# Side chain by side chain: a minibinder for a Vagococcus lutrae regulator

The target was a post-transcriptional regulator from Vagococcus lutrae: MKTMEVWERWQLRRGMKQKTKEFHRLGYLNMTEAELWEYMQEKVWHHDWSTKEKRQSVMTITPNDFFDYQRVKAQVKDVLSFDWEDIDDLL

The starting design was a 90-residue minibinder: PSLSERKRERRRELKALRVALKEKREEVIRNIKILEDLLADRYEFVARNGATPDSEAEIAFVIENIQRFKDAKAALIKREAEVEAELKAL

Predicted structure:
């Protein structure tokens, strides 16, 4: 398991670095490789995909899809931070 | 405490409550706006990309929370009116 996981990370890392550089060349200078790893793991990759399928998926992601994920994630966080106990206390 | 002292104390309490209710109502209104903008964005996303289970869940979540905040807004407005009426009666 650890050998296959290390091997998979190694095979994916080059593509992840290349995609990060692609986003930077397009002008998205504030995004990071770590954020891209999070996006792929949380939204794109299924646990039952082969390493080849995961690698191929990296080639097809777009800035629009990545930043849509980030925007929705941030706005959901803001809504969830609302203190409903304050409402109960006031009523 | 005398009747006059109890009335002055209650007046101070109600004035503080009125301020807190107004500030909370304004916060609730801001959250409704955030959610309404997100809902419009989600519908635009579906129009461009087609519906997916993820986008459908996001839309359902947003709709449910808009209603929850709108219900809270209505309750706060009602409570503000009650506080105003009690202040006038003192």
């Amino acid at each position: 398991m650890k050998t296959m996981e290390v091997w998979e990370r190694w095979q994916l890392r080059r593509g992840m670095k290349q995609k990060t550089k692609e986003f930077h060349r397009l002008g998205y200078l504030n995004m990071t490789e770590a954020e891209l790893w999070e996006y792929m793991q949380e939204k794109v990759w299924h646990h039952d995909w082969s390493t080849k399928e995961k690698r191929q998926s990296v080639m097809t992601i777009t800035p629009n899809d990545f930043f849509d994920y980030q925007r929705v994630k941030a706005q959901v966080k803001d809504v969830l931070s609302f203190d409903w106990e304050d409402i109960d206390d006031l009523l | 405490p005398s009747l006059s002292e109890r009335k002055r104390e209650r007046r101070r309490e109600l004035k503080a409550l009125r301020v807190a209710l107004k500030e909370k109502r304004e916060e609730v209104i801001r959250n409704i706006k955030i959610l309404e903008d997100l809902l419009a964005d989600r519908y635009e996303f579906v129009a461009r990309n087609g519906a997916t289970p993820d986008s459908e869940a996001e839309i359902a979540f947003v709709i449910e929370n808009i209603q929850r905040f709108k219900d809270a807004k209505a309750a706060l407005i009602k409570r503000e009116a009650e506080v105003e009426a009690e202040l006038k009666a003192l």

The site centred on the target's C-terminal stretch, where V79, L80, F82, W84, I87, L90 and L91 offered a greasy surface to the binder's two helices. Target D68 and D86 added salt bridges.

Every structure and outcome here is a computed prediction, plausible but never checked by measurement. Each round made substitutions in the incumbent, the best design so far, and was judged against it.

## Round 1: N31A

Predicted engagement of the target by the N31A variant persisted essentially unchanged. On helix 1, the asparagine had only grazed target D78, V79 and F82, and alanine still brushed V79, so there was probably little to lose. The starting design remained the incumbent.

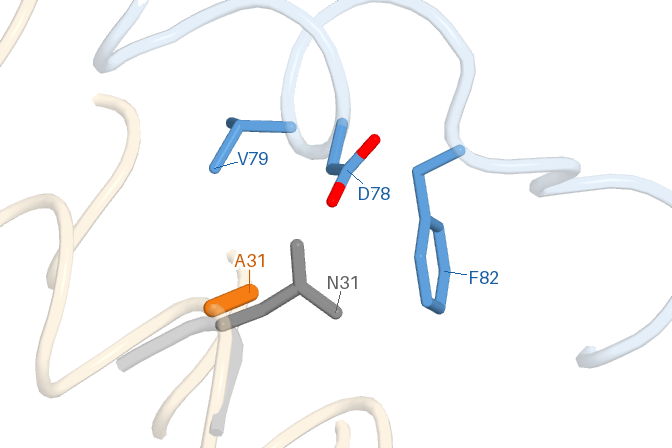
N31A beside target D78, V79 and F82, with the old side chain gray, the new one orange and target residues blue. The close-ups each come from a single predicted structure, whose polar contacts are dashed; the text counts only contacts that most of the models share.

## Round 2: D41K

D41K, placed in the incumbent, left modelled binding about where it was. The helix 1 aspartate had no steady partner, while lysine sat near target R71. Like charges repel, but this pairing carried no evident cost.

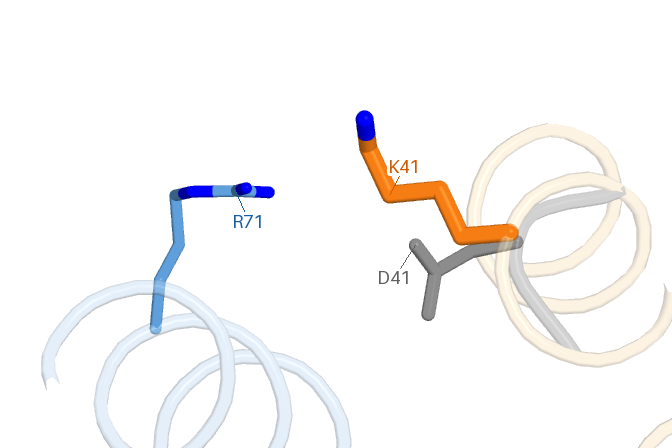
D41K near target R71, with the old binder laid onto the new pose.

## Round 3: A20L

Think of A20L as a neutral substitution for predicted binding. Alanine on helix 1 had skimmed target L90, and leucine packed against it. The extra hydrophobic contact did not earn the substitution a place.

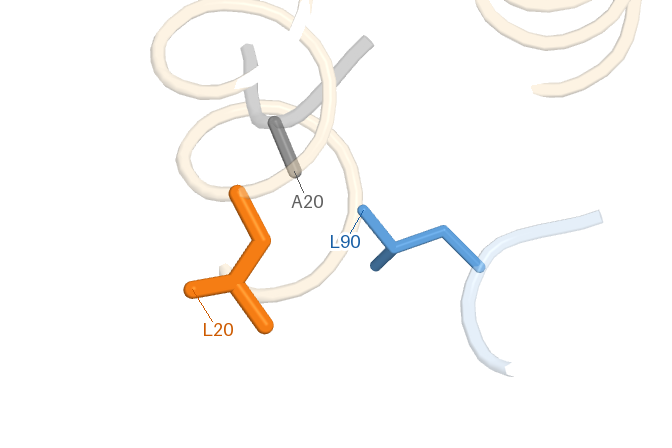
A20L beside target L90.

## Round 4: A72P

Following A72P, the binder was predicted to bind about as strongly as before. Alanine on helix 2 rested on target W84, and proline also reached I87. Proline tends to strain helices, which may have offset the added packing.

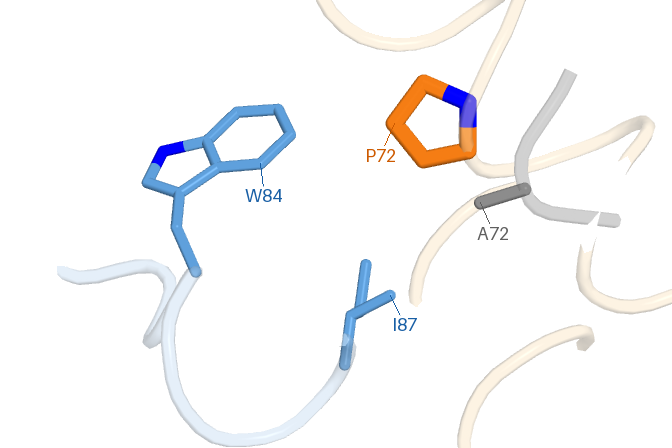
A72P with target W84 and I87.

## Round 5: L35A/R42Q

Carrying L35A/R42Q, the modelled complex appeared less stable than the incumbent. On helix 1, L35 had packed against target V79, while R42 formed a salt bridge with target D68, close to the like charge of target R71.

The variant could not be placed reliably on the target. Shrinking a hydrophobic side chain and removing a charge could each have contributed, and neither was tested alone.

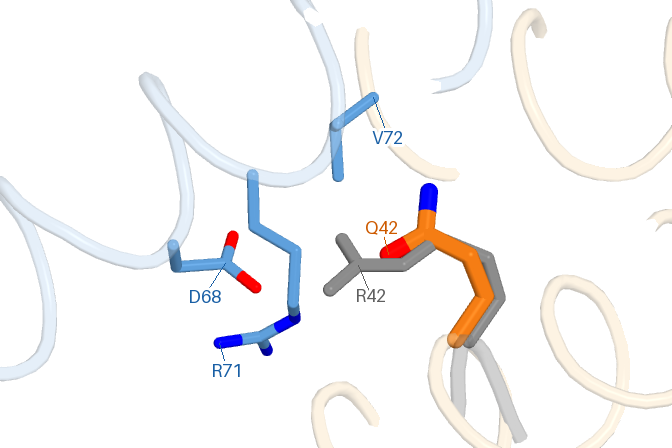
R42Q with target D68, R71 and V72, the variant laid onto the earlier design's pose.

## Round 6: R79L

Computed engagement of the target held steady with R79L. Arginine and leucine at this helix 2 position both leaned on target L91, suggesting that the arginine's hydrocarbon stem mattered more here than its charge.

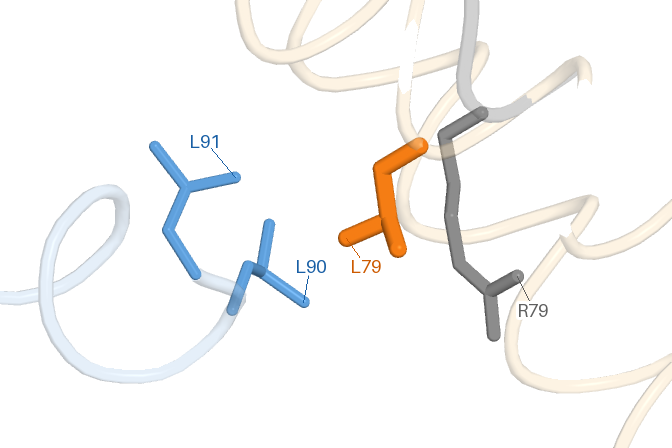
R79L beside target L90 and L91.

## Round 7: F69K/R79I

Introducing F69K/R79I into the incumbent shifted predicted binding unfavorably. On helix 2, F69 had nestled among target V79, F82 and W84, and R79 had lain against target L91. The variant's position on the target was too uncertain to assign contacts.

Since binder position 79 had tolerated leucine, putting a charged lysine into a hydrophobic cluster was the likelier cause, though the pair left that unproven.

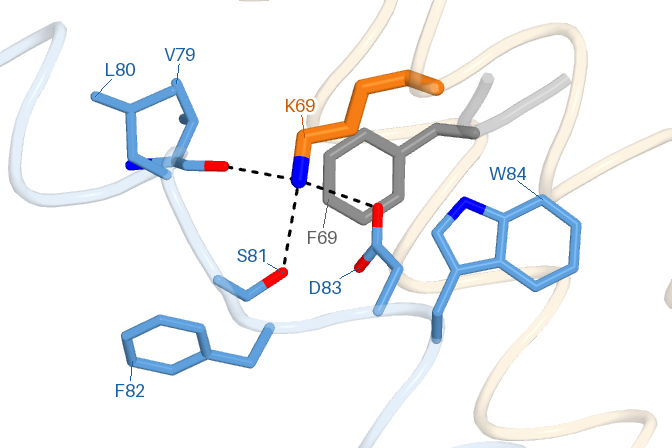
F69K among target V79, L80, F82 and W84.

## Round 8: K33E

K33E amounted to a neutral change for modelled binding. Neither side chain made lasting contact with the target from this helix 1 position, which probably explained why reversing the charge mattered so little.

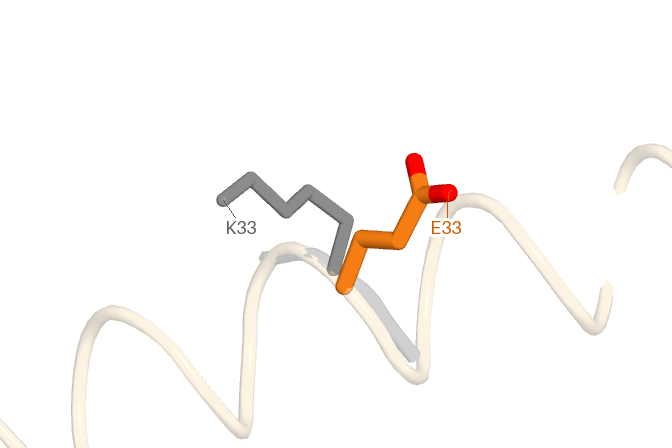
K33E, with no target residue close enough to be drawn.

## Round 9: R68W

After R68W, the expected strength of binding was much the same. Tryptophan on helix 2 lay against target W84, as arginine had, and binder L38 picked up target V72. An aromatic ring offered no clear advantage over the arginine.

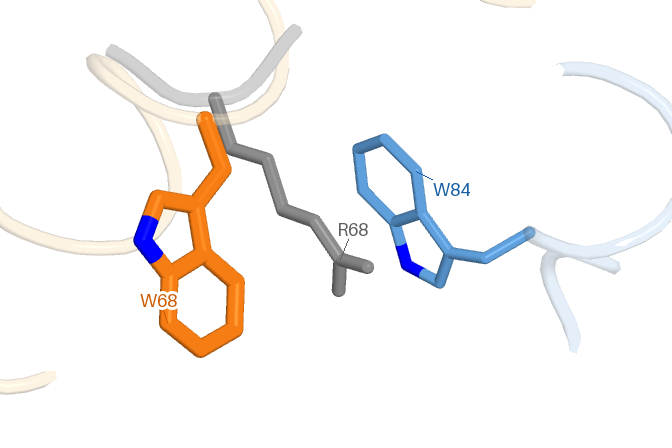
R68W beside target W84.

## Round 10: A75M/L76K

With A75M/L76K, the predicted complex looked less stable than the incumbent. On helix 2, A75 had packed against target L91, which methionine only grazed. Lysine kept L76's contact with target I87 and added a hydrogen bond to its backbone.

Elsewhere, binder K24, F61 and R79 lost their packing against target D86, L80 and L91, respectively. That wider loosening may have outweighed the new bond. The starting design was still the incumbent.

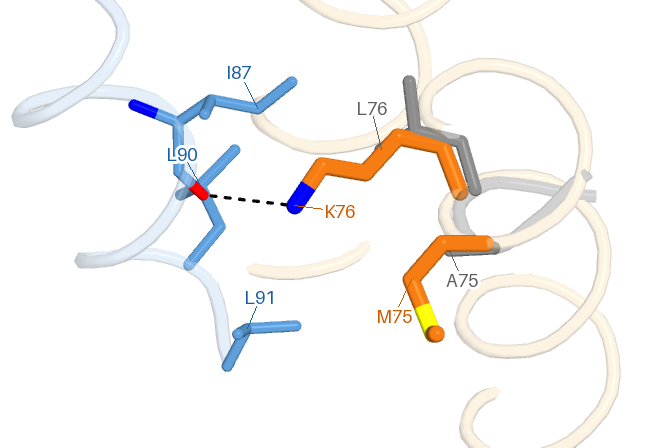
A75M/L76K with target I87, L90 and L91.

## Round 11: F45D

Predicted engagement of the target intensified with F45D, and this variant became the incumbent. Phenylalanine on helix 1 had brushed target D68, and aspartate merely brushed target K2, so the local contacts explained little.

The binder also shifted on the target. Its I34 and L38 now packed against target V76, and its R48 against target H46, while A72 left target W84. The gain plausibly came from this new seating.

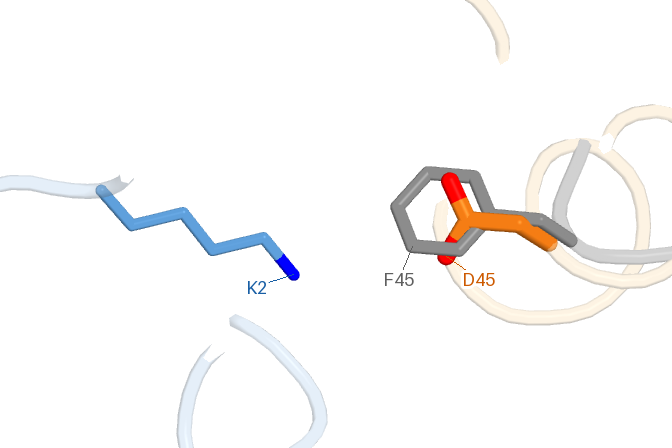
F45D near target K2, with the old binder laid onto the new pose.

## Round 12: A75M

A75M, added to the new incumbent, left computed binding roughly where it was and was not kept. Both alanine and methionine packed against target L91. This pointed toward L76K as the trouble in round 10, although the pose had since changed.

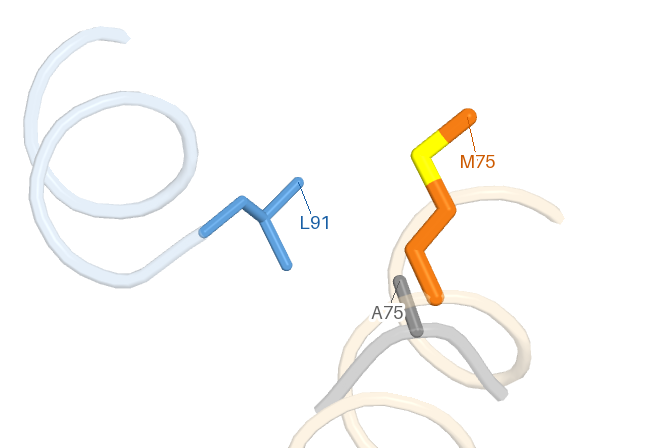
A75M beside target L91.

## Round 13: L38Y/R48V

Think of L38Y/R48V as an upgrade to predicted binding, and one that was carried forward. Both helix 1 positions kept their partners, tyrosine against target V76 and valine against target H46. Binder L35 and N65 gained packing with target L80, and binder N49 with target H46. Meanwhile, binder K24 and L76 eased off target F82 and I87, respectively.

A broader ring and a compact, uncharged side chain may have let the helix settle more snugly, but their contributions could not be separated.

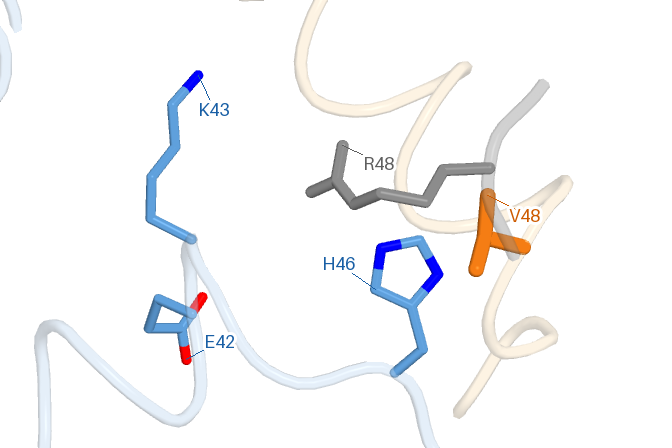
R48V with target E42, K43 and H46.

## Round 14: D45F

Following D45F, the binder was predicted to bind more strongly, giving a new incumbent. By now D45 had formed a salt bridge with target K2. The restored phenylalanine instead packed against target E42, and binder R42 no longer sat near the like charge of K2.

Opposite substitutions had thus each helped at position 45. Its preference probably depended on the pose and on its neighbors at binder positions 38 and 48.

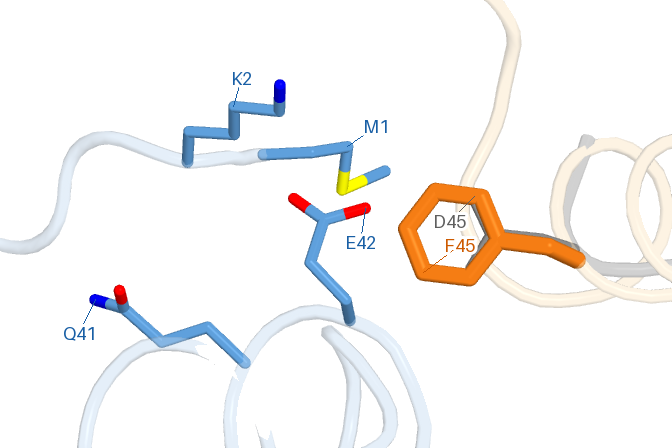
D45F with target M1, K2, Q41 and E42.

## Round 15: L76F

Carrying L76F, the modelled complex appeared about as stable as the incumbent. Leucine had only light contact with target I87 and L91, whereas phenylalanine packed against both and against L90. Binder A72 lost target I87, so the ring may simply have traded contacts. Leucine stayed.

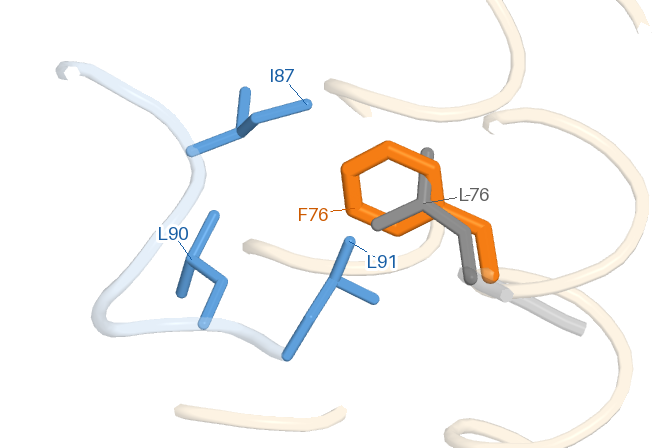
L76F with target I87, L90 and L91.

## Round 16: R42H/N65M

Predicted engagement of the target by the R42H/N65M variant waned. Binder R42 had held target E42 through a salt bridge and a hydrogen bond to its backbone, while histidine found no steady partner. On helix 2, methionine kept N65's contact with target L80 and added W84.

Binder F45 also gained packing with target K43 and W45, and binder N49 hydrogen-bonded to the W45 backbone. Losing the long, charged arginine may have outweighed all this, though neither substitution was isolated.

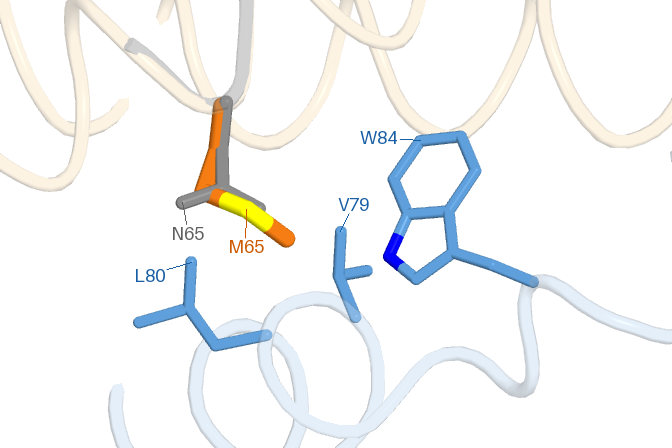
N65M with target V79, L80 and W84.

## Round 17: L17F/N31M

Placed in the incumbent, L17F/N31M made no clear difference to expected binding. On helix 1, phenylalanine firmed up L17's faint contact with target L90, and methionine extended N31's packing from target V79 to F82. Binder L76 gained target L90 and L91.

However, binder L21 lost target L90, and binder K24 lost its salt bridge to target D86. The gains and losses perhaps cancelled.

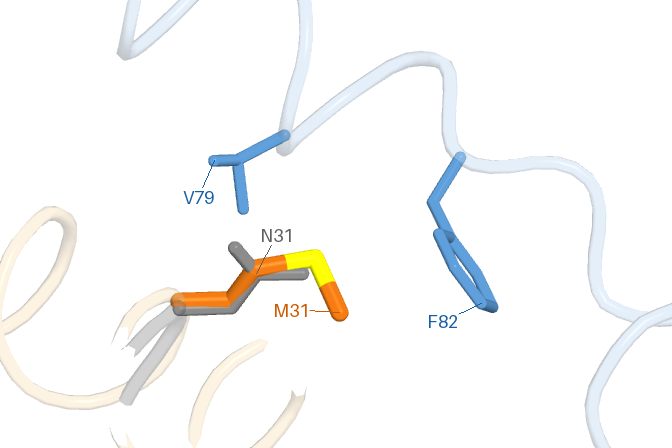
N31M beside target V79 and F82.

## Round 18: L17K/E27S

L17K/E27S came out neutral for predicted binding, and the incumbent stood. Where leucine had skimmed target L90, lysine packed against it and hydrogen-bonded to its backbone. Further along helix 1, serine gave up E27's glancing contact with target F82. Both positions seemed peripheral.

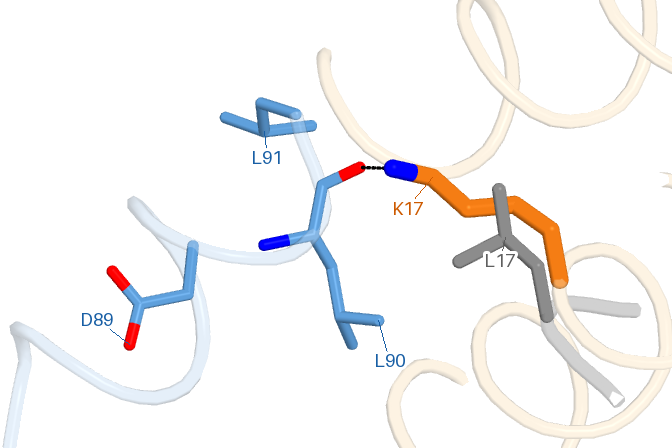
L17K with target D89, L90 and L91.

## The best design

The round 14 design was best overall, with far better predicted binding than the start. Because position 45 had returned to phenylalanine, it differed from the start only by L38Y/R48V.

Its sequence was: PSLSERKRERRRELKALRVALKEKREEVIRNIKILEDYLADRYEFVAVNGATPDSEAEIAFVIENIQRFKDAKAALIKREAEVEAELKAL

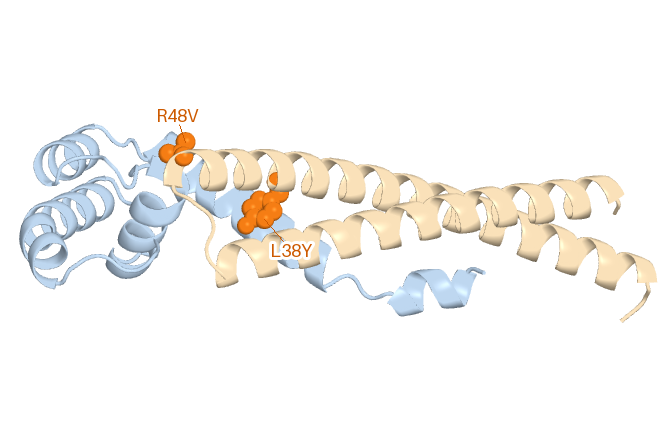
The final complex, with the target pale blue, the binder pale orange and the side chains that differ from the start as orange spheres.

## What this target wants

The predictions favored hydrophobic cover for the target's C-terminal stretch. Binder F69 sat among target V79, F82 and W84, binder I34 and L35 spanned target V76, V79 and L80, and binder L21 met target L90. They also favored the pairing of an aromatic Y38 against target V76 with a compact V48 against target H46, and in that setting phenylalanine over aspartate at binder position 45.

Complementary charges flanked this packing, with binder K24, D41 and R42 meeting target D86, K43 and E42, respectively. Binder positions 68, 75 and 79 tolerated other side chains that kept their packing against target W84 or L91.

With the caveat that every setback involved paired substitutions, the predictions argued against lysine at binder positions 69 and 76, trimming L35, and replacing R42. They gave no reward for extra bulk alone at binder positions 20, 75 or 76.